# A nanobody against a gamma-butyrobetaine hydroxylase-like domain

Target sequence: MEPIEITKIDGDKLKITWLDGFVSVISLKDLRDNCPCASCQGEQVGFKKFEPLKLDVIKPGTYEIDSIEPVGNYAIQIIWKDGHDTGIYSFEYLRQVMEKFGTKI

Starting nanobody sequence: QVQLVESGGGLVQAGGSLRLSCAASGFTFSTDSMAWFRRAPGKEREFVAYIYLNGDRTEYTDSVKGRFTISRDHAKNTVSLQMNSLRPEDTAVYYCAKRSWKNLYLTLYWGQGTRVTVSA

Predicted complex (target, then binder):
């Protein structure tokens, strides 16, 4: 199942419309907090376990999108204004995030 | 520049058939999925049919399954919608569409549409 529209609304949310008619709105904070990359998910790298990042000071731009780029025909890459660009959201994962953390319309 | 030009609409009686065509230019047709949407009077656009870039996968909204068939012709850069067993509720302007990645966002690019009227 694929997204067919992605628009920014209210300055701090994304609205995503899907081919099957599902529409959901998510805050940029919730989207960022569910970034699938290794550092955001706390995945083990070598013999060290990464904890999800929890910063005492949030960088400017952490919850602001710089760009959204297609990755093949199966995912998007979200590039954040704080320089974070390692999150590749497969359409399958993105749908799960939108269902779990988004608000249905 | 992207252009999508729909044709083949018209007036048809219920139970009849129409074949819609969409001529596509201004992008690499073989690497894009294509869709048909429709807008009935006073309603929002709705999804009708989708064909994946290689043509071996298709999706349909439930109300048209078994009656409508989407196809593509890479040599002619066209997408077609064969509409059989038409019903009055299929009356709408039909739009060919593709995804467009612009300015941080994904939107649909769609043409001007072709009108289909199905009379009882």

The target is a gamma-butyrobetaine hydroxylase-like N-terminal domain-containing protein from the Bacteroidota/Chlorobiota group, or possibly one domain of it. The binder is a 120-residue nanobody (VHH). Both chains are numbered sequentially, with no antibody numbering scheme.

The site includes the target's N-terminal loop and the strand that follows, from Glu2 to Lys8, together with Leu19 and a second stretch from Ser67 to Ile76. The nanobody meets it mainly through its CDR2 and CDR3 loops, with help from the framework. All structures here are computed, and every change in binding is a prediction rather than a measurement.

Each candidate is made from, and compared with, the current lead, which at first is the starting nanobody.

## The target's N-terminal loop and strand

What happens when Y50M is combined with R99N?

The binder's Tyr50 hydrogen-bonds to target Glu2 and rests against Glu2 and Leu19, while its Arg99 forms a salt bridge with the same glutamate. The modelled interaction gets weaker, and no reliable binding position emerges. Methionine has no hydroxyl and asparagine no charge, so the carboxylate probably loses partners, though the two effects cannot be separated here.

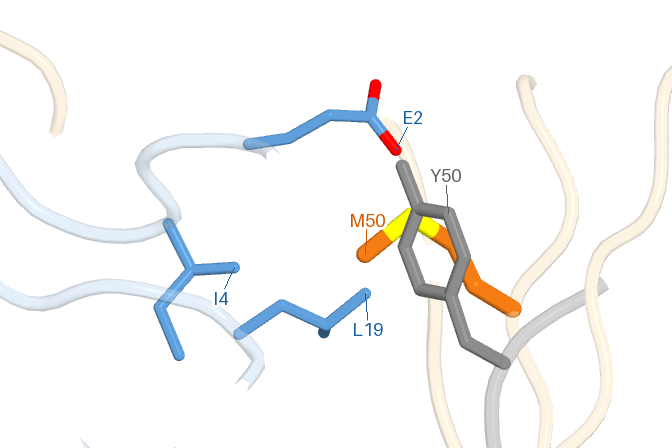
Y50M is shown with the old side chain in gray, the new one in orange, and target Glu2, Ile4 and Leu19 in blue. Dashes in these pictures mark polar contacts in a single prediction; a bond that most other predictions lack is treated as absent in the text.

How do L104V and L106F fare together?

In CDR3, Leu104 touches target Ser67. Binder Leu106 lies along target Pro3, Ile4, Glu5 and Ile6, and its backbone hydrogen-bonds to that of Ile6. This candidate underperforms in silico. Its placement is too uncertain to reveal new contacts, but the phenyl ring may crowd the strand, or the shorter valine may fall short of Ser67.

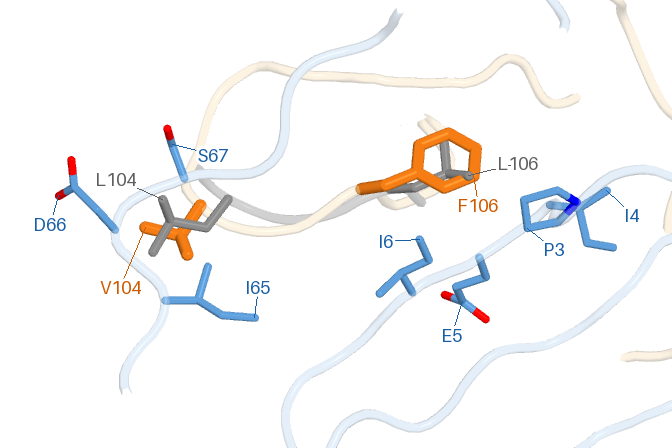
L104V and L106F appear with target Pro3 through Ile6 and Ile65 through Ser67.

What does L106V do on its own?

Only the leucine lying along target Pro3 to Ile6 changes. The substitution is expected to hurt, and the nanobody cannot be placed with confidence. Valine is still hydrophobic, but it is shorter and branches next to the backbone, which suggests that this spot depends on leucine's particular shape.

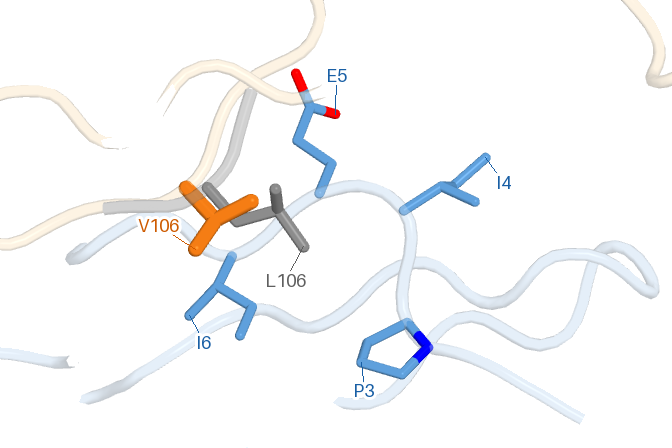
L106V is shown beside target Pro3, Ile4, Glu5 and Ile6.

What about R99K with L106A?

The binder's Arg99 pairs with target Glu2, and its Leu106 covers the adjoining residues. The candidate is inferior by the score and has no dependable modelled complex. Lysine keeps the charge but lacks arginine's broad hydrogen-bonding group, while alanine gives up most of leucine's nonpolar surface. Either loss could be responsible.

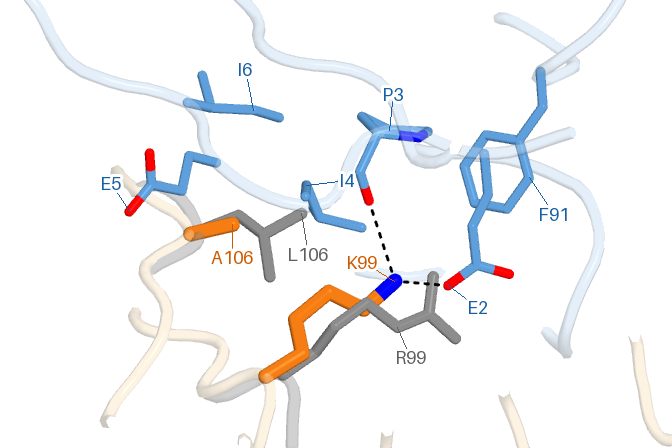
R99K and L106A appear with target Glu2 through Ile6 and Phe91.

What is the effect of Y105R and L108Q?

Binder Tyr105 leans on target Thr7 and Lys8, and binder Leu108 on target Ile4. With both replaced, the modelled interaction weakens and its geometry becomes uncertain. Arginine may be repelled by Lys8, and polar glutamine is probably a poorer neighbor for Ile4, but neither substitution is tested alone.

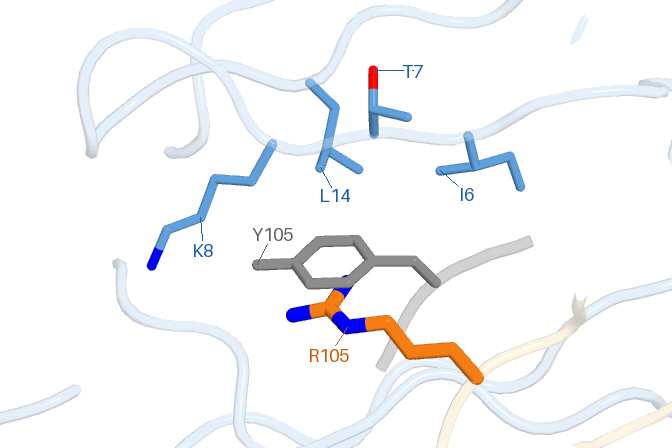
Y105R is laid onto the earlier design's pose, near target Ile6, Thr7, Lys8 and Leu14.

How does L106I compare with the current lead?

The leucine against target Pro3 to Ile6 becomes its isomer. The result underperforms in silico, with no trustworthy arrangement of the two chains. Since size and hydrophobicity hardly change, shape is the likely cause. Like valine, isoleucine branches beside the backbone, which may spoil the fit around the hydrogen bond to Ile6.

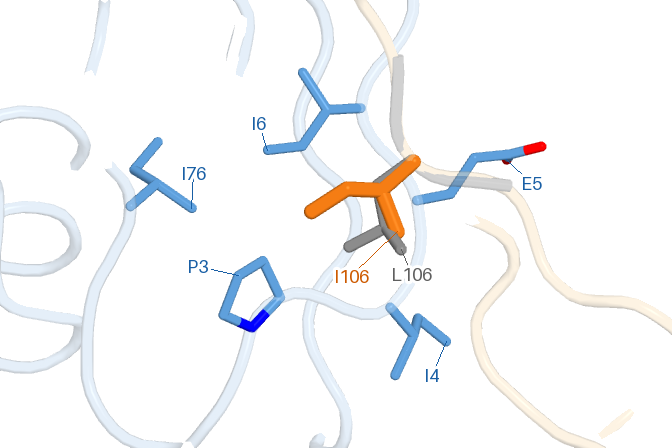
L106I is shown with target Pro3 through Ile6 and Ile76.

And L106I together with L108N?

Both binder leucines touch target Ile4, with Leu106 also covering its neighbors. The pair is expected to hurt, so the starting nanobody remains the current lead. No new contacts can be assigned reliably. L106I is already unfavorable alone, and asparagine may remove further nonpolar cover from Ile4, though its own contribution is unknown.

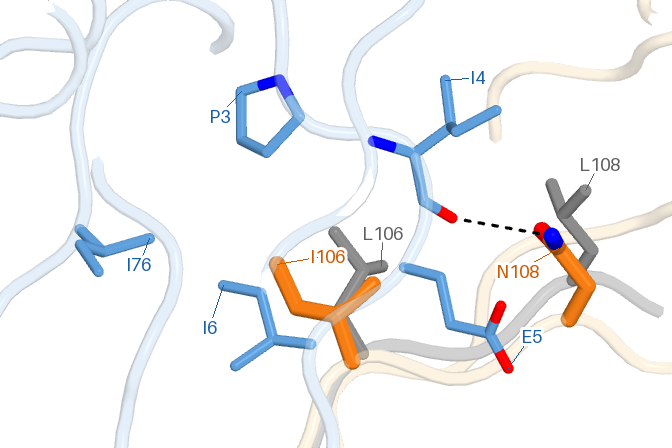
L106I and L108N appear with target Pro3 through Ile6 and Ile76.

## Around the target's Ser67 and Asn73

What follows from L53A and N103R?

Leu53 in CDR2 touches target Asn73, while Asn103 in CDR3 has no consistent partner. The modelled interaction gets much stronger, and this candidate becomes the current lead.

Binder Arg103 forms a salt bridge with target Asp66, hydrogen-bonds to its backbone and lies against Asp66 and Ser67. Its own backbone also hydrogen-bonds to that of target Ile68. Binder Ala53 still touches Asn73. Elsewhere in the binder, Asn54 gains a hydrogen bond to Asn73, Arg99 settles against target Glu2 and Ile4, and Tyr105 leaves target Thr7 and Lys8. A long, positive side chain reaching an acidic residue is a plausible source of the gain, but L53A may share the credit.

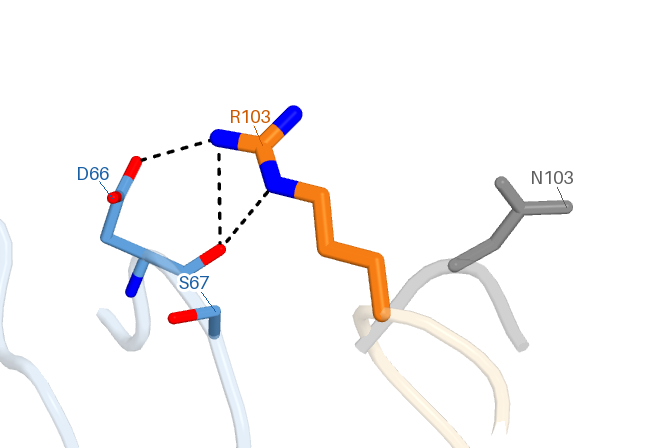
N103R is shown beside target Asp66 and Ser67.

What does K102G do?

The binder's Lys102 only grazes target Ile68. The substitution is expected to help and is carried forward. Gly102 is just as marginal a contact, while binder Leu104 comes to rest on target Ser67. Other contacts fade: binder Asn54 with target Asn73, binder Arg99 with target Ile4, and binder Trp101 with target Phe91. These shifts do not explain the gain, although glycine's backbone freedom may let CDR3 bend more comfortably.

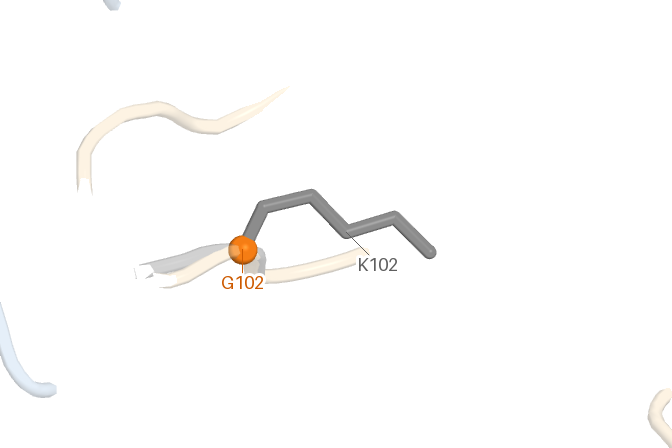
K102G is shown with no target residue near enough to draw.

How does the pairing of S33G and A53F turn out?

Ser33 in CDR1 hydrogen-bonds to target Glu2, and binder Ala53 sits against target Asn73. The candidate is far inferior by the score. Gly33 makes no lasting contact, while Phe53 still reaches Asn73. The binder's Arg99, Trp101 and Leu104 also lose their packing against target Glu2, Ile6 and Ser67, respectively. The missing hydroxyl may deprive Glu2 of a donor, and the bulky ring may nudge the loops out of place.

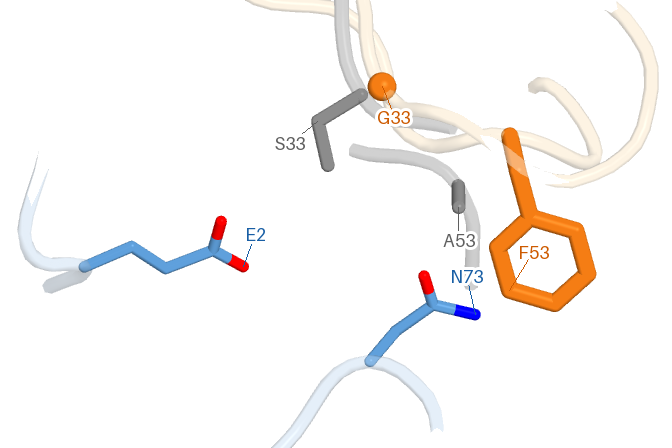
S33G and A53F appear with target Glu2 and Asn73.

## The target's Glu2 to Thr7 and the surrounding binder loops

What does R99N do by itself?

Binder Arg99 lies against target Glu2, forms a salt bridge with it and hydrogen-bonds to the backbone of target Pro3. The modelled interaction becomes much weaker, and no credible binding position remains. This candidate isolates position 99. Short, neutral asparagine presumably can neither balance the glutamate's charge nor reach the backbone beside it.

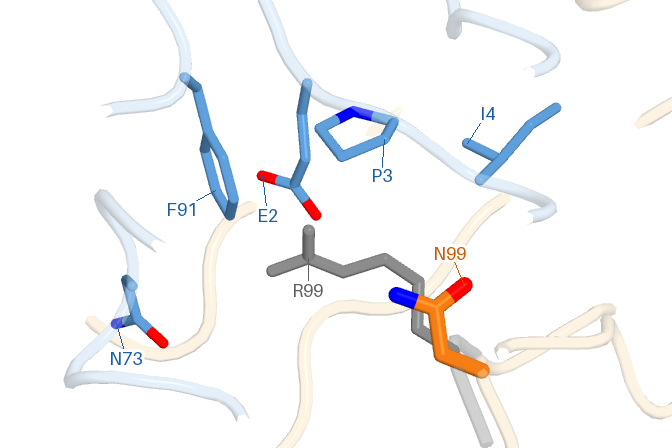
R99N is shown with target Glu2, Pro3, Ile4, Asn73 and Phe91.

What comes of F29V with T107L?

Phe29 in CDR1 has no regular contact with the target, and Thr107 in CDR3 merely brushes target Ile4 and Glu5. This candidate outperforms the current lead in silico and takes its place. Val29 also lacks a steady partner, Leu107 lightly touches target Ile4, Glu5 and Thr7, and binder Leu104 loses its contact with target Ser67. The contacts offer no clear explanation, and neither substitution can be credited alone.

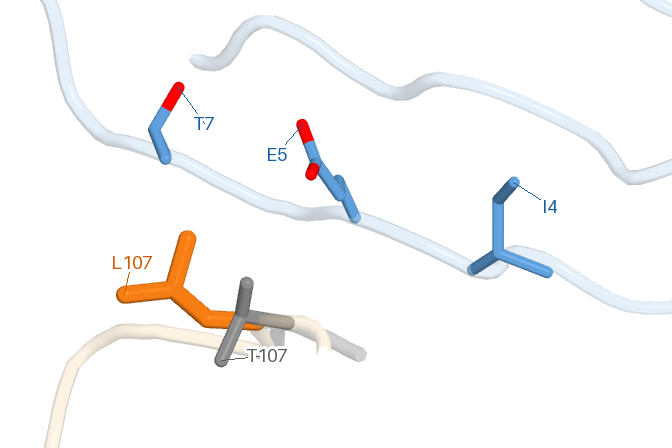
T107L appears beside target Ile4, Glu5 and Thr7.

How do A53G and L107Y perform?

Binder Ala53 now only skims target Asn73, and binder Leu107 makes similarly faint contact with target Ile4, Glu5 and Thr7. Together the substitutions are expected to hurt greatly. Gly53 has no persistent contact, and Tyr107 grazes only Ile4 and Glu5. Such small changes do not account for so large a drop, though glycine might loosen CDR2 or tyrosine might fit poorly in CDR3.

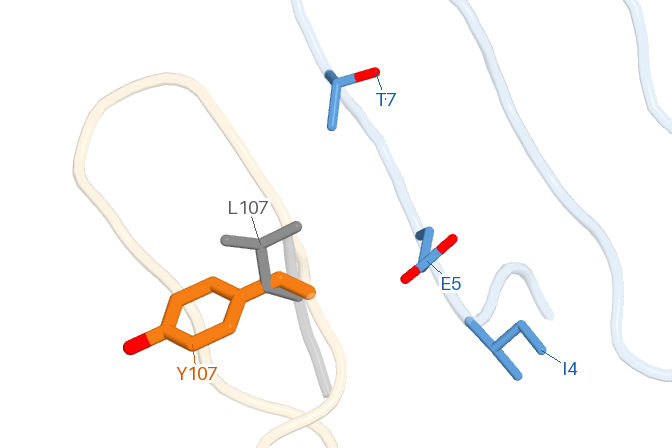
L107Y is shown with target Ile4, Glu5 and Thr7.

What happens with S33A and Y50F?

The binder's Ser33 and Tyr50 both hydrogen-bond to target Glu2, and Tyr50 also rests on Glu2 and target Leu19. Each substitution removes just a hydroxyl. The candidate underperforms by a wide margin in silico.

Phe50 keeps the ring's packing, but both hydrogen bonds disappear and Ala33 has no stable contact. Binder Tyr52 picks up a hydrogen bond to Glu2 and binder Leu108 meets target Glu5, without making up the loss. The likely lesson is that a carboxylate covered by a binder needs well-placed donors to replace the water it gives up.

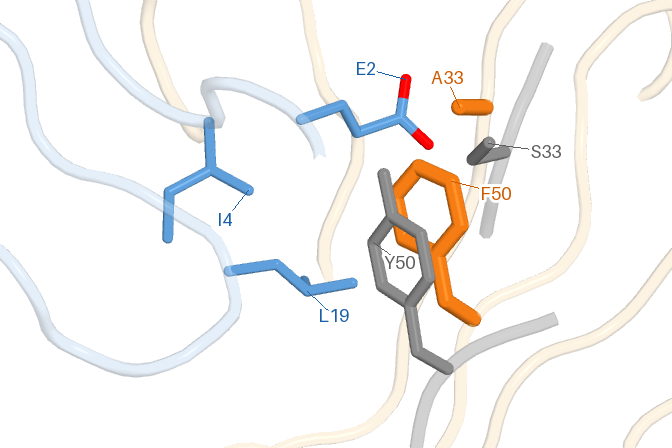
S33A and Y50F appear with target Glu2, Ile4 and Leu19.

Where does A53G with R99T rank?

Binder Ala53 brushes target Asn73. Binder Arg99 holds its salt bridge to target Glu2, bonds to the Pro3 backbone and lies against Ile4. By the score this candidate is markedly inferior, and its binding position is unresolved. Threonine lacks arginine's reach and charge, which fits the result for R99N, although A53G may add to the loss.

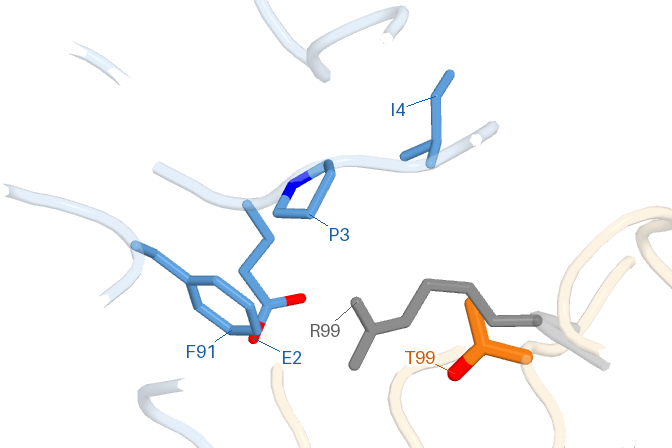
R99T is laid onto the earlier design's pose, with target Glu2, Pro3, Ile4 and Phe91.

What do D32N and R99L do together?

Asp32 in CDR1 has no consistent target contact, whereas binder Arg99 engages target Glu2, Pro3 and Ile4. The modelled interaction gets far weaker, and the complex is too uncertain to inspect. Leucine could in principle cover Ile4, but its side chain offers neither a salt bridge nor a hydrogen bond. That probably explains much of the drop, while the role of D32N remains unknown.

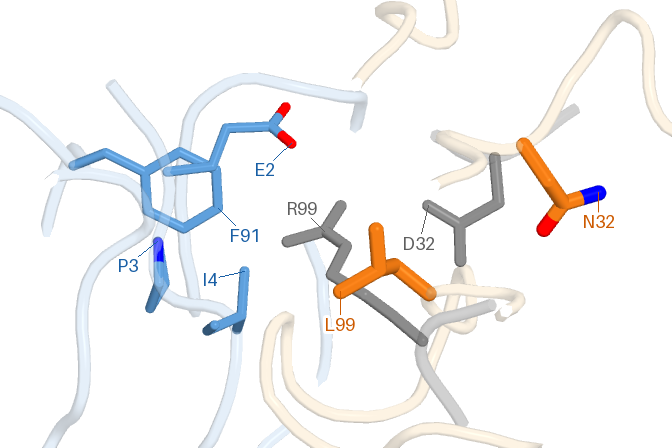
D32N and R99L are laid onto the earlier design's pose, with target Glu2, Pro3, Ile4 and Phe91.

## The whole interface

The best design overall carries F29V, L53A, K102G, N103R and T107L. It far outperforms the starting nanobody in silico, and its interface is predicted with confidence.

Final nanobody sequence: QVQLVESGGGLVQAGGSLRLSCAASGFTVSTDSMAWFRRAPGKEREFVAYIYANGDRTEYTDSVKGRFTISRDHAKNTVSLQMNSLRPEDTAVYYCAKRSWGRLYLLLYWGQGTRVTVSA

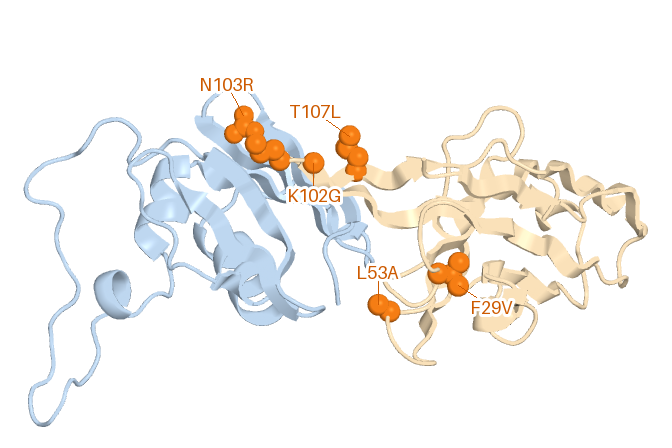
The final complex is shown with the target in pale blue, the binder in pale orange and the side chains that differ from the start as orange spheres.

What does this target want from a binder?

The predictions favor an arginine at each of two acidic spots. Binder Arg99 pairs with target Glu2, supported by the hydroxyls of binder Ser33 and Tyr50, and binder Arg103 pairs with target Asp66. CDR3 also makes backbone hydrogen bonds, from Arg103 to target Ile68 and from Leu106 to target Ile6.

Around these anchors, the favored design supplies well-fitted nonpolar surface. Its Leu106 follows target Pro3 to Ile6, its Leu108 covers Ile4, and its Leu104 meets Ile65 and Asp66. Among its aromatic residues, Trp101 spans target Ile6, Pro70 and Ile76, while Phe47 and Tyr50 cover target Leu19. Glycine is preferred to lysine at binder position 102, whereas Val29, Ala53 and Leu107 are supported only as parts of pairs.

The predictions argue against replacing the binder's Arg99, removing its hydroxyls around target Glu2, or exchanging its Leu106 even for a close relative. Glycine or phenylalanine at binder position 53 and polar residues at 108 also call for caution, although they appear only alongside other substitutions.